Target, a HigA family addiction module antidote protein from Bacteroidota: MTMFAPAHPGELIKETIEGLREETGNKLTLEEVASGLDISRKTLSAIINQKQGISPEMALKLAKAFNTSPNFWLSTRKL

Starting nanobody (VHH): DVQLQASGGGSVQAGGSLRLSCVASQNLSDFLYVGWYRQVPGSQRERVALIGILITDYAGSVEGRFTISRDNAKNSIYLQMNNLKPEDSAVYYCRARSGRSYWGQGTQVTVSS

The site was largely helical. The target's Leu12, Thr16, Phe66, Phe72 and Trp73 formed a mostly hydrophobic patch, next to a nonpolar stretch around Leu20 and Ala65. Its Glu23 and Lys27 supplied charge, and a loop from Asn67 to Ser69 ran along one edge.

All structures and outcomes here came from computation, not from experiment. Residues are numbered sequentially along each chain, not by an antibody scheme. Every replacement was in the nanobody, and each mutant was compared with the working design, the best one up to that point.

## Ser29Leu + Arg95Gln

This mutant was predicted to destabilize the complex severely. In CDR1, Ser29 had rested against the target's Thr68, while Arg95 in CDR3 had formed a salt bridge with its Glu23. Neutral glutamine cannot keep that charge pairing, and leucine may have crowded the loop. The mutant could not be placed reliably, so both explanations are inferences.

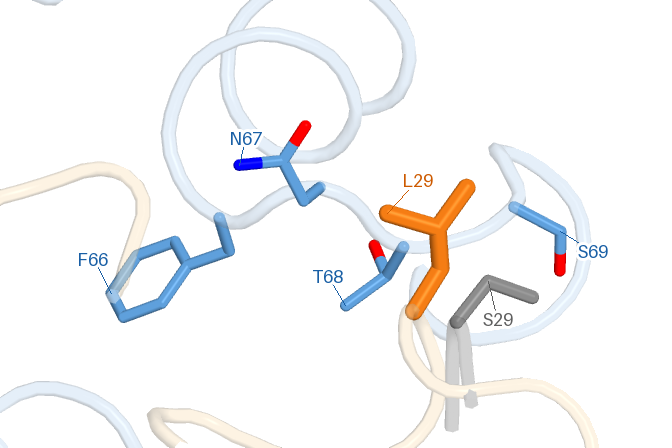
Ser29Leu laid onto the earlier design's pose near the target's Thr68 and Ser69, with the old side chain gray, the new one orange and target residues blue. Each close-up shows one of several predicted models, with close polar atoms joined by dashes; the text counts only contacts that most of the models share.

## Leu32Val + Arg97Phe

The modelled interaction got weaker with this pair, and the binding geometry became uncertain. Leu32 in CDR1 had nestled among the target's Leu12, Thr16, Phe66, Phe72 and Trp73, where a shorter valine might leave a gap. Arg97 in CDR3 had only grazed the target's Glu15 and Gly19.

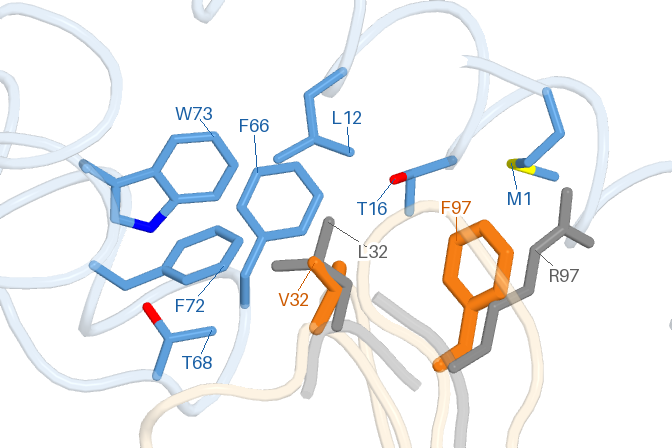
Leu32Val + Arg97Phe, with the target's Leu12, Thr16, Phe66, Phe72 and Trp73.

## Leu32Phe + Leu54Ile

These replacements were predicted to be deleterious. Phenylalanine may have been too bulky for the patch that held Leu32. In CDR2, isoleucine moved the side-chain branch toward the backbone, where Leu54 had lain against the target's Val33 and Gly36. No dependable pose emerged to show which mattered.

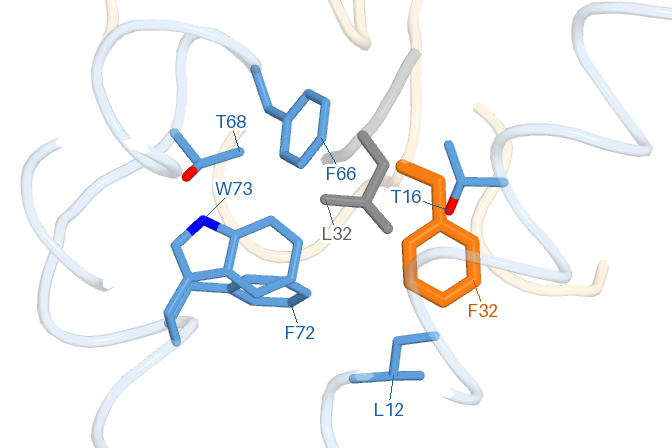
Leu32Phe among the target's Leu12, Phe66, Phe72 and Trp73.

## Ser29Thr + Gly52Ser

Together these were expected to reduce affinity, and the docking was unresolved. Threonine added a methyl group beside the target's Thr68. Gly52 in CDR2 had just brushed the target's Leu20, and serine may have cost space or backbone freedom there.

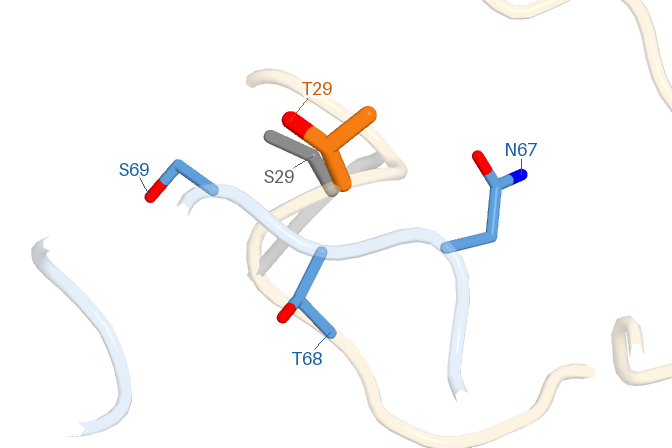
Ser29Thr beside the target's Asn67, Thr68 and Ser69.

## Ile55Leu + Asp57Phe

This CDR2 mutant was predicted to destabilize the complex. Both original residues had touched the target's Lys27, with Asp57 forming a salt bridge to it and also contacting Thr24. Phenylalanine removed the negative charge, a plausible cause, although no trustworthy structure was available to check.

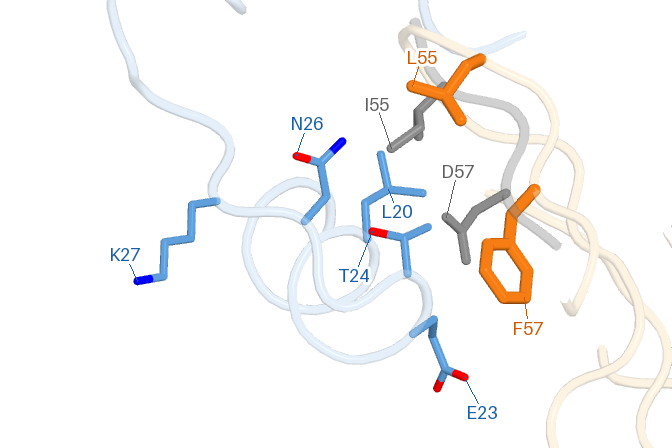
Ile55Leu + Asp57Phe near the target's Thr24 and Lys27.

## Asp30Tyr + Gly99Tyr

Two new tyrosines weakened the modelled interaction and left the pose in doubt. Asp30 in CDR1 had skimmed the target's Phe72, and Gly99 in CDR3 its Leu12. Such faint contacts do not explain the loss, though large rings may have distorted the loops.

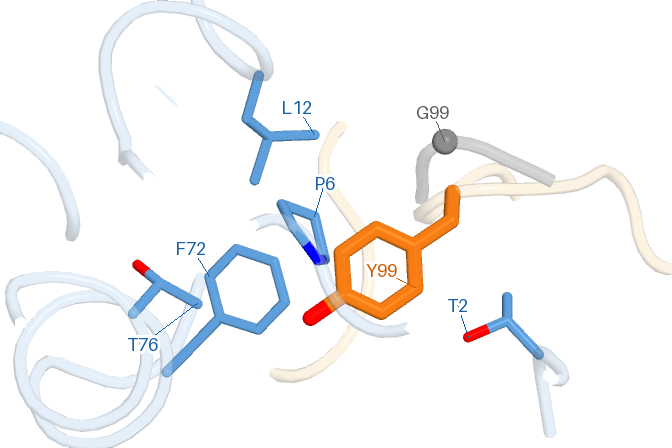
Gly99Tyr near the target's Pro6, Leu12 and Phe72.

## Leu54Lys + Ser98Pro

The prediction for this pair was deleterious, with no clear binding mode. Lysine brought a charge to where Leu54 had covered the target's nonpolar Val33 and Gly36. Proline restricted the CDR3 backbone at Ser98, which had hardly reached the target's Phe72. Either could have been responsible.

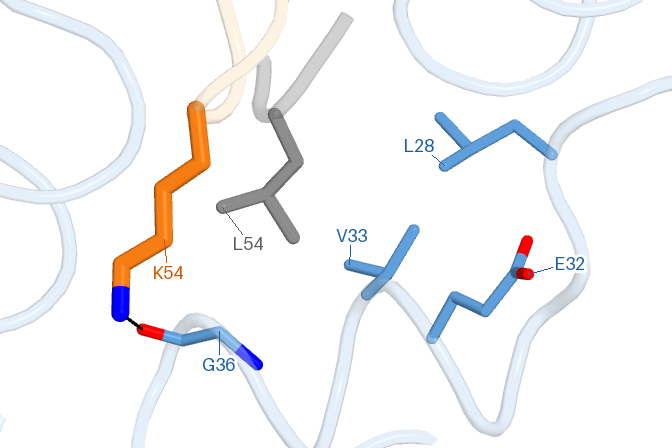
Leu54Lys beside the target's Glu32, Val33 and Gly36.

## Ser29Gly

On its own, this replacement was predicted to be neutral. Contact with the target's Thr68 gave way to a backbone-to-backbone hydrogen bond with its Ser69, apparently an even trade. The starting sequence remained the working design.

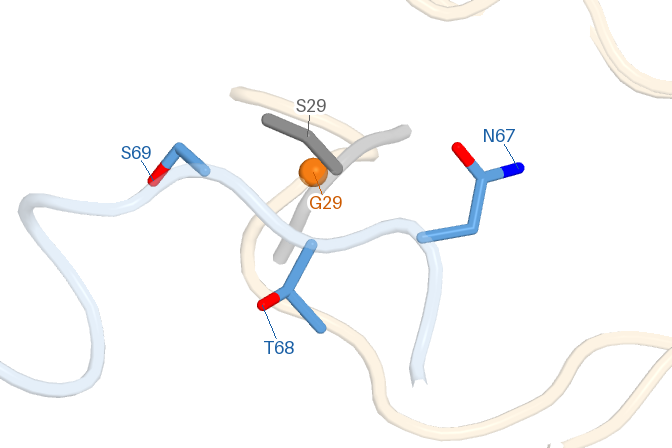
Ser29Gly alongside the target's Asn67, Thr68 and Ser69.

## Arg97Trp

This single replacement was predicted to stabilize the complex. Where arginine had only grazed the target's Glu15 and Gly19, tryptophan settled against Glu15 and Thr16. Its broad, rigid ring probably covered the helix surface better than a flexible chain could. Trp97 entered the working design.

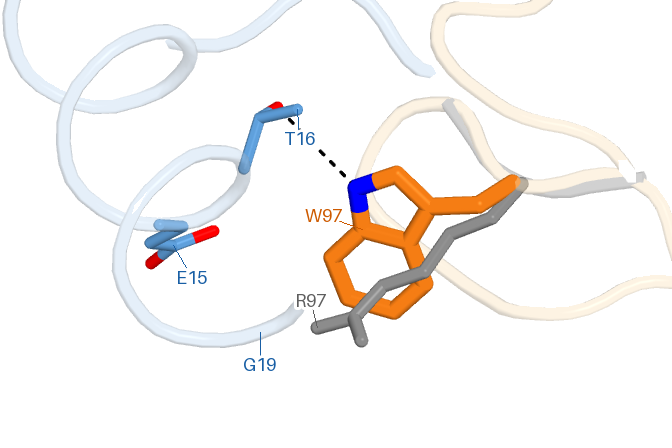
Arg97Trp against the target's Glu15, Thr16 and Gly19.

## Ile53Val + Gly99Val

The modelled interaction became much weaker with these valines, and no convincing pose remained. Ile53 in CDR2 had contacted the target's Leu20, Ala65 and Phe66, while Gly99 had lightly touched its Leu12 and Glu15. Valine may have fitted the first spot poorly, or strained a CDR3 conformation that relied on glycine.

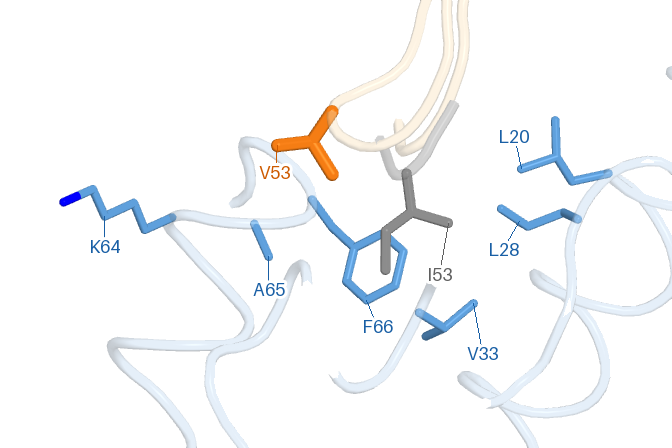
Ile53Val near the target's Leu20, Ala65 and Phe66.

## Ile53Pro + Arg95Lys

This combination was expected to enhance affinity. Pro53 kept contact with the target's Leu20 and Phe66 and exchanged Ala65 for Thr16, while Lys95 preserved the salt bridge to Glu23. The nanobody's Tyr33 gained packing and a hydrogen bond with that glutamate, and its Leu54 reached the target's Ala65. Proline may have set CDR2 in a favorable shape, but the two effects were not separated. Both replacements were kept.

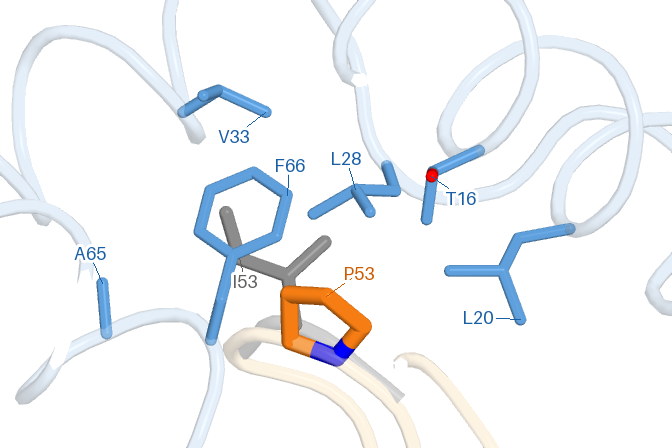
Ile53Pro with the target's Thr16, Leu20, Ala65 and Phe66.

## Phe31Ile + Leu54Tyr

The pair was predicted to be beneficial and joined the working design. Tyr54 retained leucine's contacts with the target's Val33, Gly36 and Ala65, and added a hydrogen bond to the Gly36 backbone. Tyrosine suits such a surface, offering a nonpolar ring with a polar tip.

Position 31 stayed marginal, but its CDR1 neighbors gained: Ser29 made contact and a backbone hydrogen bond with the target's Ser69, and Asp30 met its Phe72. The nanobody's Tyr33 lost its packing against the target's Glu23. Either replacement could have contributed to the net gain.

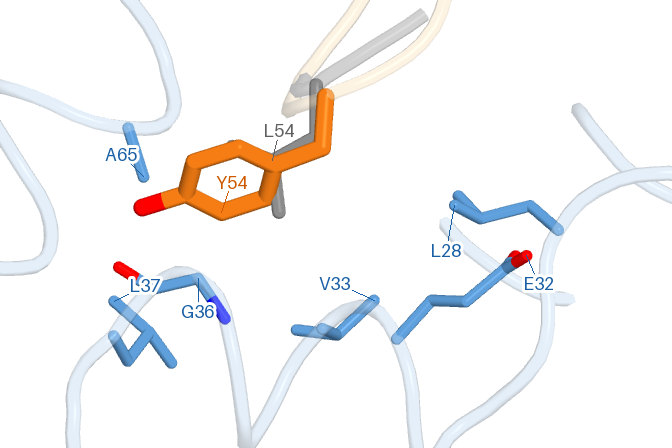
Leu54Tyr beside the target's Val33, Gly36 and Ala65.

## Tyr33Trp + Pro53Ile

This mutant was predicted to be strongly deleterious. Trp33 in CDR1 lay against the target's Leu20 and Glu23 but lacked tyrosine's hydrogen bond to the glutamate. The restored Ile53 touched the same target residues as proline now did: Leu20, Ala65 and Phe66. The nanobody's Tyr37 also lost packing on the target's Glu23, and Ile55 on its Leu20. Disruption around Glu23 was a likely cause, though losing proline's rigidity may have added to it.

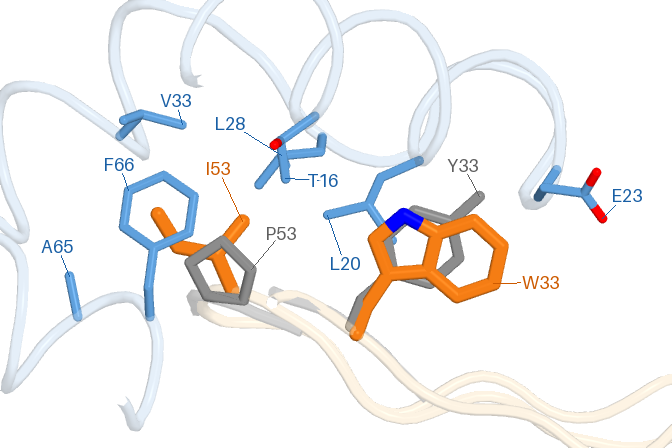
Tyr33Trp + Pro53Ile with the target's Leu20, Glu23, Ala65 and Phe66.

## Ser29Gly + Ser98Asn

The modelled interaction got stronger, and both replacements were carried forward. Gly29 kept the backbone hydrogen bond to the target's Ser69 while shedding serine's packing on Thr68 and Ser69. Position 98 swapped a faint contact with the target's Phe72 for one with Leu12. The nanobody's Tyr33 regained packing on the target's Glu23, and Ile55 lost it on Leu20.

These shifts do not clearly explain the gain. Ser29Gly alone had been neutral in the starting design, so Asn98 or the changed background may have mattered.

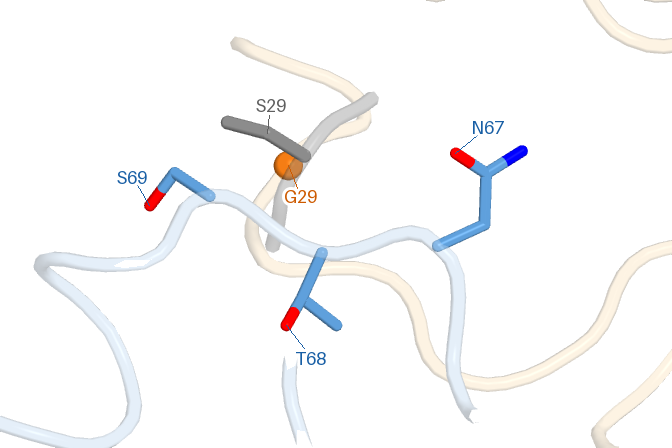
Ser29Gly next to the target's Asn67, Thr68 and Ser69.

## Leu32Ile + Trp97Leu

These replacements were expected to reduce affinity sharply, and the complex could not be modelled with confidence. Isoleucine has leucine's size but branches earlier, which may have misfitted the target's patch around Phe66, Phe72 and Trp73. Leu97 gave up the ring that had covered the target's Glu15 and Thr16.

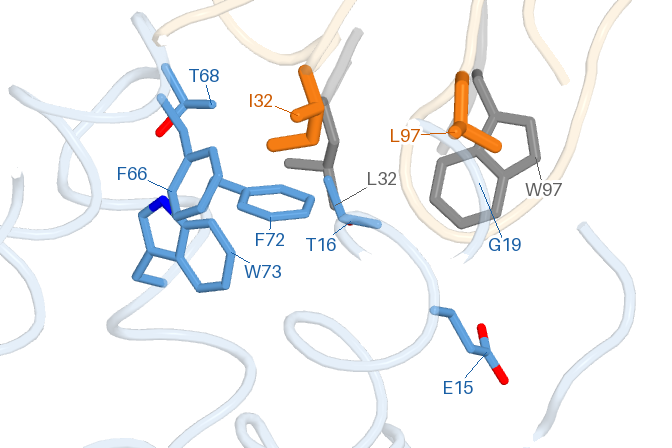
Leu32Ile + Trp97Leu with the target's Glu15, Thr16, Phe66, Phe72 and Trp73.

## Tyr54Gly + Asp57Tyr

A large destabilization was predicted for this pair, with no reliable pose. Glycine removed the side chain that had covered the target's Val33 and Ala65 and hydrogen-bonded to Gly36. Tyr57 could not reproduce aspartate's salt bridge to the target's Lys27. Both losses probably counted.

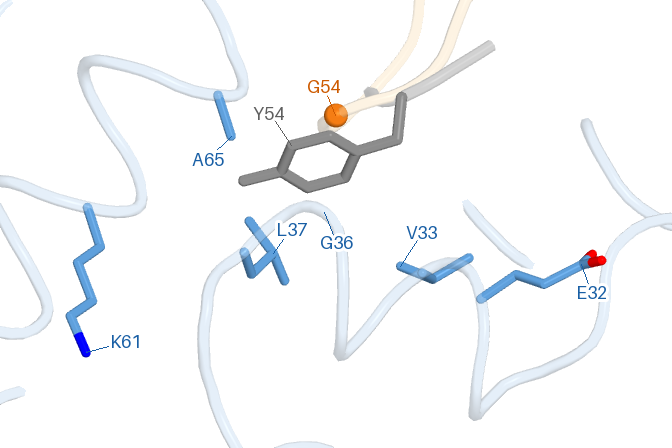
Tyr54Gly near the target's Val33, Gly36 and Ala65.

## What the target wanted

The best design carried Ser29Gly + Phe31Ile + Ile53Pro + Leu54Tyr + Arg95Lys + Arg97Trp + Ser98Asn. It was predicted to form a far more stable complex than the starting nanobody, with a confidently modelled interface.

Final sequence: DVQLQASGGGSVQAGGSLRLSCVASQNLGDILYVGWYRQVPGSQRERVALIGPYITDYAGSVEGRFTISRDNAKNSIYLQMNNLKPEDSAVYYCKAWNGRSYWGQGTQVTVSS

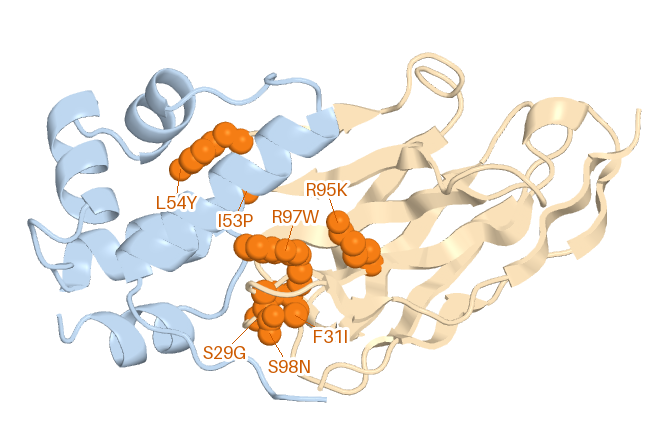
The whole final complex, with the target pale blue, the nanobody pale orange and side chains that differ from the start as orange spheres.

The predictions favored a leucine at nanobody position 32 for the target's aromatic patch, and a tryptophan at 97 over its Glu15 and Thr16. In CDR2 they favored a compact, rigid Pro53 against the target's Leu20 and Phe66, with Tyr54 both packing and hydrogen-bonding at Gly36.

The favored designs also answered the target's charges. Its Glu23 paired with the nanobody's Lys95 and took hydrogen bonds from Tyr33 and the framework's Tyr37, with Arg47 bonding to its backbone. The target's Lys27 paired with the nanobody's Asp57. A small residue at 29 allowed a backbone bond to the target's Ser69.

The predictions argued against reshaping Leu32, removing either salt bridge, replacing Tyr33, Tyr54 or Trp97, or adding bulk at 29 or 99. Those warnings all came from paired replacements, so each is less certain for any one position.